# Designing a nanobody against a DUF87 domain-containing protein

The target is a DUF87 domain-containing protein from Thermoprotei.

Target sequence: MLKSFKILIIGDVRRGKTTLTSKLVDVLAQLCGEDRITVLDFAPDYGGVGSRVSIRSKVRILRPEGLKAPRLMARNCSELWDYVRVNRSLTEEALRKYMSDPTPVLVINDLSIHLHTGDLSLLLKVMELPVLFIANSYYGDTLRDDCGLSDIERKTVEELMSRVDYIWRL

Starting nanobody, numbered sequentially rather than by an antibody scheme: QVQLVESGGGLVRPGGSLRLSCAASGSLSSMAIVGWYRQAPGKQRELVARITSGGLTRYADSVKGRFTISRDNAKNAVYLQMNSLKPEDTAVYYCNALDDWDPDGDYWGQGTQVTVSS

Predicted structure:
């Protein structure tokens, strides 16, 4: 019985998580075939602090439009939580699209955008569909806020660490 | 690349005020986070205040209610208004900026001395 093998890549901003993820996708595409890979790219449409993947291979990429960077774009805590709710709706839509047509390899860039609500239930179901799951997530102090988001994010990432097979710290 | 230059430090009595300025050679509007850190002799550098591009602020507990960070895009500058200064605020204050797009874009100024003493 082949079970899903799960890798979580973590680190603060600018530690190379997205670059590593992009390179892994290109290598896997050469090894397994481009049609066997789906990338969910949750990087917000906000430059610098959460780069979108840069992939040469022609894999399926699901990139929701309108994702926000709550801690960087919000003017206050109320607006921050509005952005979290918008992001959650968009990431859930992408996860459900993957569930409707899964591939053996699933890669998620900037998973923390989905994790801001603290609810892992949909992600845990989705993680069992591929034979190889790779995600990267912010885990650091640079983006720390006083709205409670960073506390939820850290706790949720730490819970997710207990649900994966390999943690790649950058 | 961006150069950051702090000014406005000096000697002030307890209870006094100072306004620190950080002038940038490049556009601060491309910086995701700008802020102030301080380092007293024999201590680690610590966050004082920072402001994101959206305007969300964070302050060290020791300065909340006394210090205010602000950003002036027209002047390409970041400010730290320091009120009700205490001897424990004595330190070198550093401006810091994190660039949106440059992977090595963690920029630091040279620092400005603040001394709070009778």
């Amino acid at each position: 019985m082949l079970k899903s093998f799960k890798i979580l890549i973590i680190g603060d901003v600018r530690r190379g998580k997205t670059t590593l993820t992009s390179k892994l996708v290109d290598v896997l595409a050469q090894l397994c075939g481009e049609d066997r890979i789906t990338v969910l790219d949750f990087a917000p449409d906000y430059g610098g602090v959460g780069s979108r993947v840069s992939i040469r291979s022609k894999v399926r990429i699901l990139r929701p439009e309108g994702l926000k960077a709550p801690r960087l774009m919000a003017r206050n805590c109320s607006e921050l939580w509005d952005y979290v709710r918008v992001n959650r709706s968009l990431t859930e839509e992408a996860l459900r699209k993957y569930m409707s047509d899964p591939t053996p390899v699933l890669v998620i860039n900037d998973l923390s955008i989905h994790l801001h609500t603290g609810d892992l239930s949909l992600l845990l179901k989705v993680m069992e569909l591929p034979v190889l799951f790779i995600a990267n997530s912010y885990y650091g102090d640079t983006l720390r806020d006083d709205c409670g988001l960073s506390d939820i994010e850290r706790k949720t990432v730490e819970e997710l660490m207990s649900r994966v097979d390999y943690i790649w710290r950058l | 690349q961006v150069q950051l230059v702090e000014s406005g430090g000096g000697l002030v009595r307890p209870g006094g005020s100072l306004r620190l300025s950080c002038a940038a050679s490049g556009s601060l509007s491309s910086m995701a986070i700008v802020g102030w850190y301080r380092q007293a002799p024999g201590k680690q550098r610590e966050l004082v205040a920072r402001i994101t591009s959206g305007g969300l602020t964070r302050y060290a507990d020791s300065v909340k209610g006394r210090f205010t960070i602000s950003r002036d895009n027209a002047k390409n500058a970041v400010y730290l208004q320091m009120n009700s200064l205490k001897p424990e605020d004595t330190a070198v204050y550093y401006c810091n900026a994190l660039d949106d797009w440059d992977p090595d874009g963690d920029y630091w100024g040279q620092g400005t001395q603040v001394t709070v003493s009778s």

Every structure and every effect on binding described here comes from computer prediction, not measurement.

## Position 50 and the CDR3 loop

Q: The binder's Arg50, in CDR2, hydrogen-bonds to the backbone of target Arg144. Would R50L bind more weakly than the starting design, or more strongly?

A: Far more weakly, the prediction says, and the substitution is dropped. No reliable pose emerges, perhaps because leucine has neither arginine's reach nor its hydrogen-bond donors.

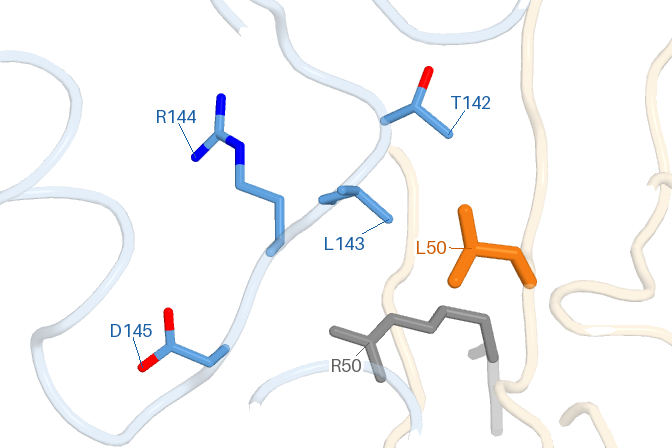
R50L near target Thr142 to Asp145, with the old side chain gray, the new one orange and target residues blue. Dashes in these pictures mark polar contacts in a single prediction; some don't hold up in repeat predictions, and the text doesn't count them.

Q: Trp101, in the binder's CDR3, rests against target Gly47. Is the effect of W101N on affinity positive, negative or null?

A: Positive, as modelled, and this becomes the working design. Asn101 only grazes target Arg14, Gly47 and Val49, and binder Asp100 loses its packing against Gly47. The contacts don't explain the gain, though shedding a bulky ring may help the loop settle.

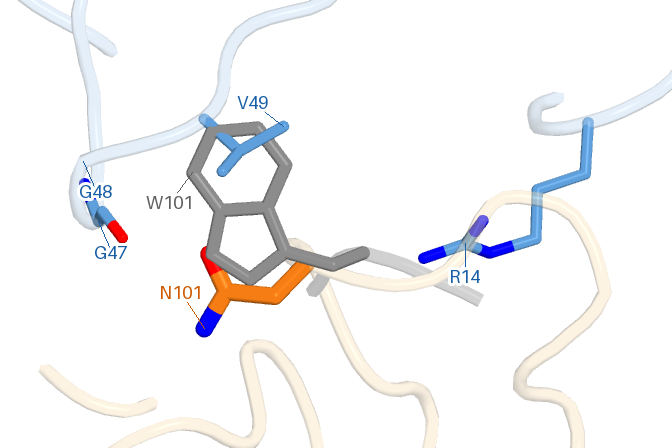
W101N beside target Arg14, Gly47, Gly48 and Val49.

Q: A quick check on N101D, which puts a charge where the binder lightly touches target Arg14, Gly47 and Val49: gain, loss or wash?

A: A predicted wash, so Asn101 stays. The aspartate just brushes target Gly47 and Gly48, apparently finding no partner for its charge.

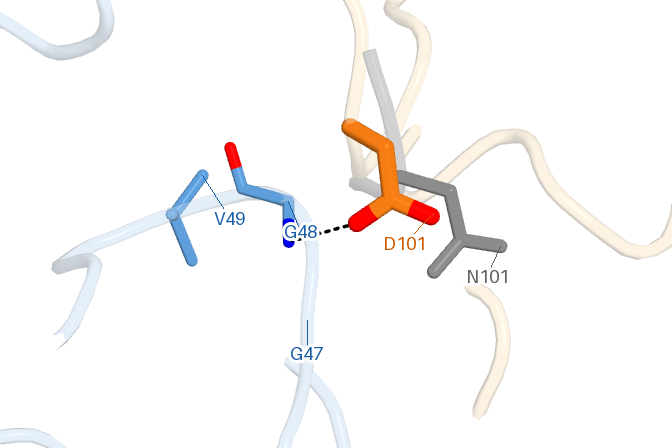
N101D beside target Gly47, Gly48 and Val49.

## The CDR2 turn and the CDR3 contacts

Q: Binder Gly54 shares a backbone hydrogen bond with target Leu72, and binder Leu98 lies against target Arg14. Should I worry that G54S+L98E might wreck binding?

A: Yes, binding is predicted to worsen sharply, and both are discarded. The variant has no dependable pose. Glycine allows backbone angles that other residues resist, which may matter here, but either substitution could be responsible.

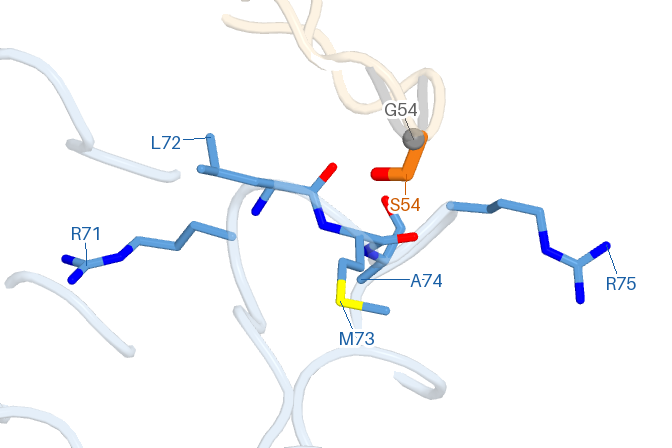
G54S near target Arg71 to Arg75, with the variant laid onto the earlier pose.

Q: Binder Asn101 skims target Arg14, Gly47 and Val49, while the backbone of binder Pro103 hydrogen-bonds to Arg14. With N101E+P103E, would the nanobody hold on more firmly?

A: No, about as firmly as before in the model, so neither is kept. Glu101 meets target Gly48, and Glu103 hydrogen-bonds to target Thr19. This stretch of CDR3 seems able to swap partners at little cost.

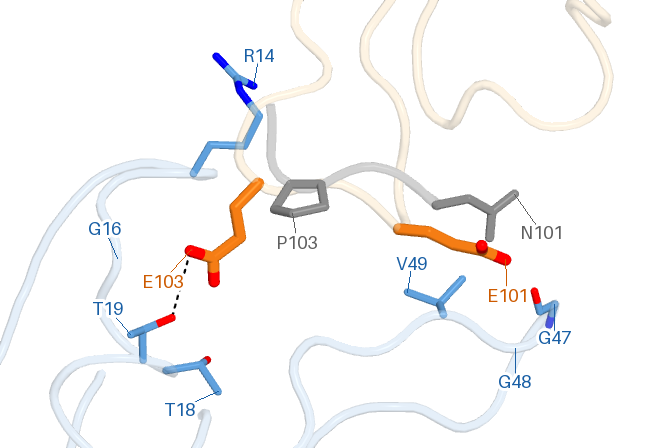
N101E+P103E among target Arg14, Thr19, Gly48 and their neighbors.

Q: G54R+L98A alters the binder's backbone partner for target Leu72 and shortens the side chain against target Arg14. Would you estimate that it improves, impairs or maintains binding?

A: It likely impairs it severely, and the working design stands. No convincing complex is predicted. Losing glycine is again a suspect, but so is losing Leu98.

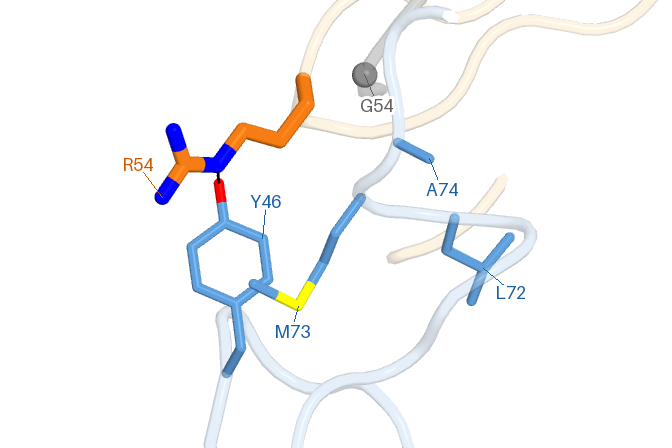
G54R near target Tyr46, Leu72, Met73 and Ala74.

Q: Binder Ser53 hydrogen-bonds to target Tyr46 and the Leu72 backbone, while Asn101 sits loosely by target Arg14, Gly47 and Val49. Would S53M+N101L bind more weakly or more strongly?

A: Probably neither; the predictions are roughly equal, and the pair is set aside. Met53 leans on Tyr46 and Leu101 on Val49, so hydrophobic contact may make up for the lost hydrogen bonds.

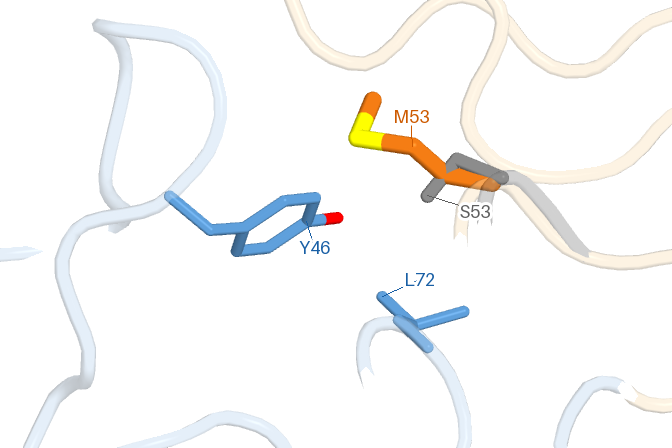
S53M beside target Tyr46 and Leu72.

Q: G54Y+L56M changes the binder glycine bonded to target Leu72 and the leucine touching target Asn76 and Cys147. Is the effect positive, negative or null?

A: Strongly negative in the prediction, with no trustworthy pose, so neither goes forward. Leu98 is intact this time, leaving Gly54 as the common thread with the other glycine replacements. That suggests the turn needs glycine, although no round changes it alone.

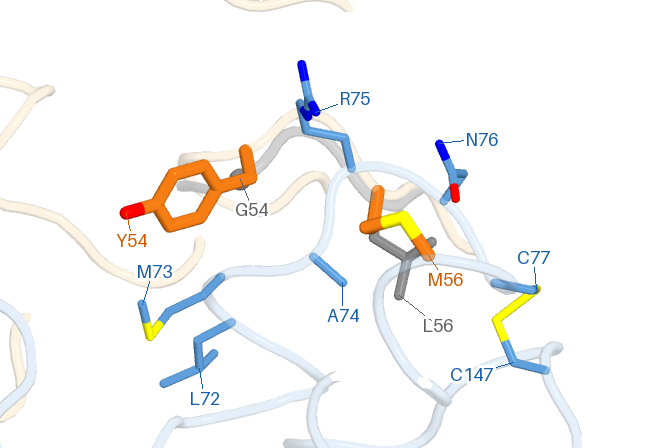
G54Y+L56M near target Leu72 to Cys77 and Cys147, with the variant laid onto the earlier pose.

## Around the target's Arg144 loop

Q: Binder Arg58 touches target Asp146 and Arg144, close to the latter's positive charge, and binder Asp100 now contacts target Tyr46. Is R58Y+D100L a gain, a loss or a wash?

A: A computed gain, and both join the working design. Tyr58 hydrogen-bonds to Arg144 and lies along target residues 144 to 146, while Leu100 settles against target Val13 and Arg14. The backbone of binder Tyr59 also bonds to Asp146. Relieved repulsion at 58 and hydrophobic packing at 100 are both plausible causes, and this round cannot separate them.

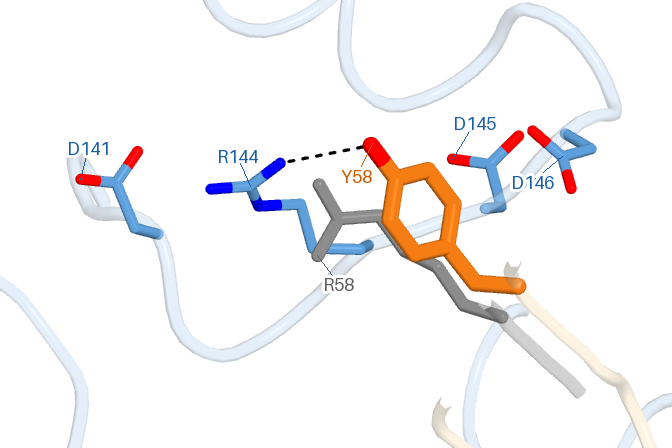
R58Y beside target Asp141, Arg144, Asp145 and Asp146.

Q: Binder Leu56 now sits against target Arg71 and Asn76. Should I be worried about L56I?

A: No, it is expected to enhance binding, and it is carried forward. Ile56 keeps those neighbors and adds target Ala74, Leu80, Asp145 and Cys147. Binder Thr57 gains a backbone hydrogen bond with target Asp146, though Tyr58 stops packing there. Branching nearer the backbone seems to fit the same atoms more snugly into this hollow.

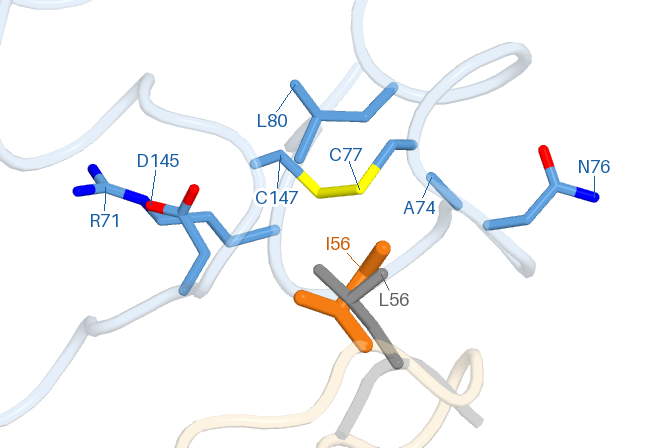
L56I among target Arg71, Ala74, Asn76, Leu80, Asp145 and Cys147.

Q: Binder Tyr58 hydrogen-bonds to target Arg144 and lies against it and Asp145. Would Y58E give a firmer hold?

A: No, a looser one is predicted, so tyrosine stays. Glu58 does form a salt bridge with Arg144, but it also sits against the target's acidic Asp146, and binder Leu47 loses touch with Arg144. A neutral ring may suit this mixed-charge patch better than a charge does.

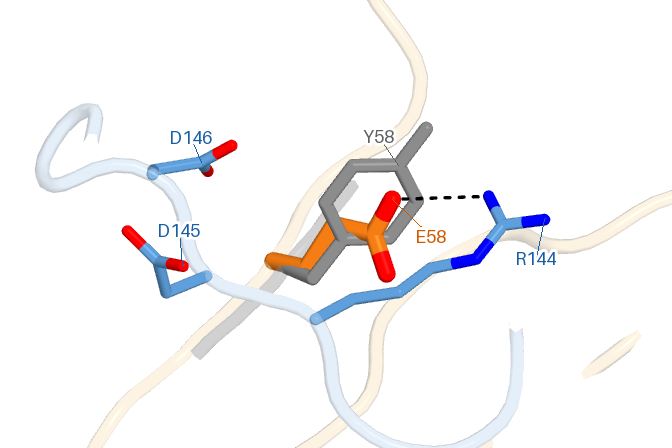
Y58E beside target Arg144, Asp145 and Asp146.

Q: Binder Arg50 now touches target Thr142 and hydrogen-bonds to the backbones of Asp141 and Thr142, near the like charge of Arg144. In this setting, is R50L likely to improve, impair or maintain binding?

A: It likely impairs it badly, and Arg50 remains. The modelled nanobody adopts a different pose, with Leu50 only glancing off target Trp81, Cys147 and Gly148. Arginine's backbone bonds appear to anchor the binder, outweighing any repulsion.

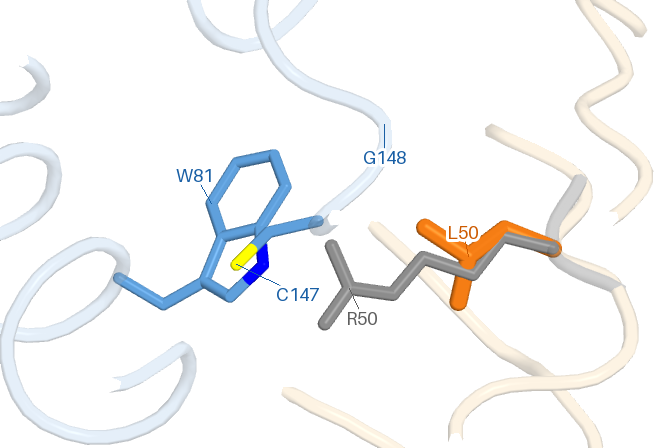
R50L near target Trp81, Cys147 and Gly148, with the old binder laid onto the new pose.

Q: Y58F strips the hydroxyl from the binder tyrosine that bonds to target Arg144 and touches Asp145. Would the variant bind more weakly or more strongly?

A: Probably neither, by the model, and Tyr58 is retained. Phe58 still covers both residues, though the hydrogen bond and binder Leu47's contact with Arg144 are gone. The ring therefore seems to matter more than either.

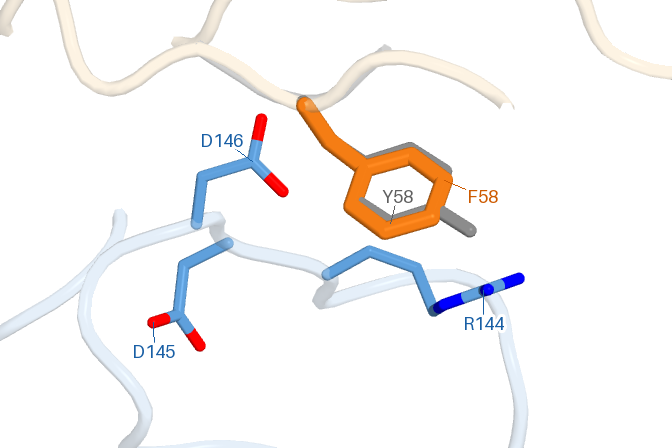
Y58F beside target Arg144, Asp145 and Asp146.

## The Leu72 and Arg14 sides of the site

Q: Binder Ser53 bonds to target Tyr46 and the Leu72 backbone, and binder Pro103 now hardly reaches target Arg14. Is the effect of S53L+P103D positive, negative or null?

A: Null, as computed, so the working design is unchanged. Leu53 and Asp103 make only faint contact with those same partners. Serine's hydrogen bonds again look dispensable.

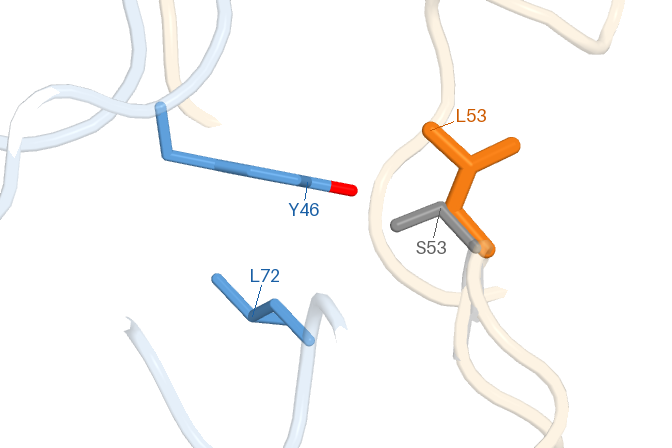
S53L beside target Tyr46 and Leu72.

Q: Ile33, in the binder's CDR1, touches target Leu72 and Thr142, and Ile56 fills the hollow lined by target Arg71, Ala74, Leu80 and Cys147. Is I33L+I56T a gain, a loss or a wash?

A: A large predicted loss, and both are dropped. Leu33 keeps the old contacts and adds target Leu143. Thr56 hydrogen-bonds to the backbones of Arg71 and Ala74 but no longer reaches Asn76, Leu80 or Cys147. That lost packing is the likelier cause, though Leu33 cannot be cleared.

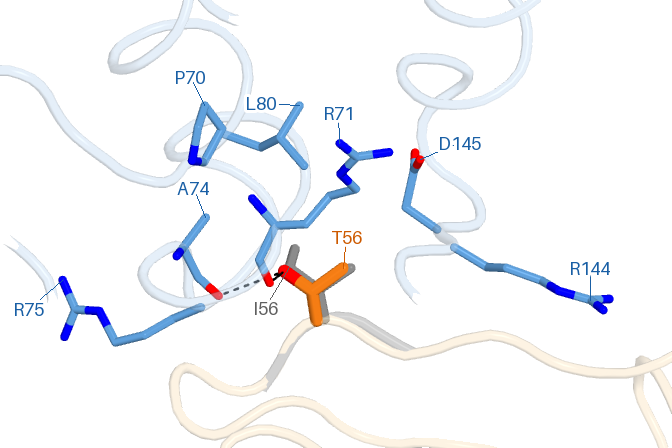
I56T among target Arg71, Ala74, Leu80, Asp145 and their neighbors.

Q: I56L+L98Q puts leucine back in that hollow and changes binder Leu98, now only grazing target Arg14 and Thr142. Is there reason to worry?

A: Yes, binding is predicted to worsen, and neither is adopted. Gln98 hydrogen-bonds to Arg14, but binder Asp99 loses its own backbone bond there. Leu56 retreats to target Arg71 and Asn76, and binder Thr57's bond with target Asp146 disappears. This mirrors the L56I round, pointing to position 56, though Gln98 may contribute.

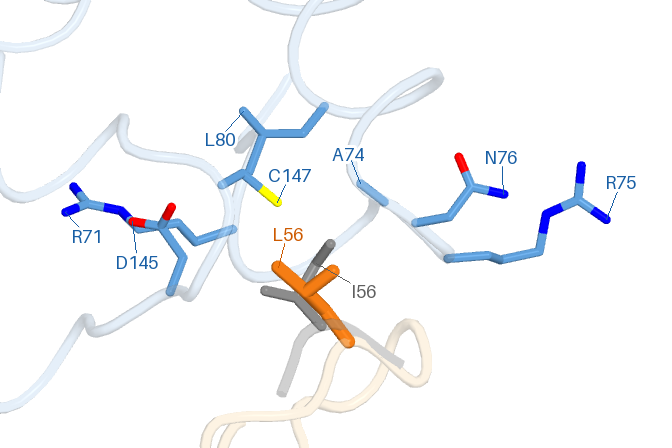
I56L among target Arg71, Ala74, Asn76, Leu80, Asp145 and Cys147.

## The whole interface

The best design carries L56I+R58Y+D100L+W101N. It is predicted to bind far better than the starting nanobody, with a confidently modelled interface.

Final sequence: QVQLVESGGGLVRPGGSLRLSCAASGSLSSMAIVGWYRQAPGKQRELVARITSGGITYYADSVKGRFTISRDNAKNAVYLQMNSLKPEDTAVYYCNALDLNDPDGDYWGQGTQVTVSS

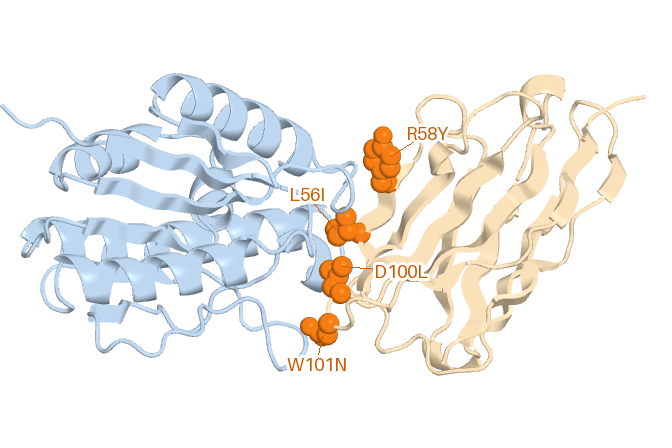
The final complex, with the target pale blue, the binder pale orange and the substituted side chains as orange spheres.

The predictions favor a binder anchored through CDR2. They call for arginine at 50 to bond with the target backbone at Asp141 and Thr142, isoleucine at 56 to fill the hollow between Arg71, Leu80 and Cys147, and an aromatic ring at 58 against Arg144. Glycine at 54, bonded to target Leu72, also looks worth keeping, though it is only tested in pairs.

In CDR3, they favor something smaller than tryptophan at 101 and, less certainly, leucine at 100 against target Val13. Binder positions 53 and 103 appear tolerant. They argue against leucine at 50, glutamate at 58 and, probably, any side chain at 54 or a small polar one at 56. On this target, a new hydrogen bond or salt bridge does not appear to repay the loss of close packing.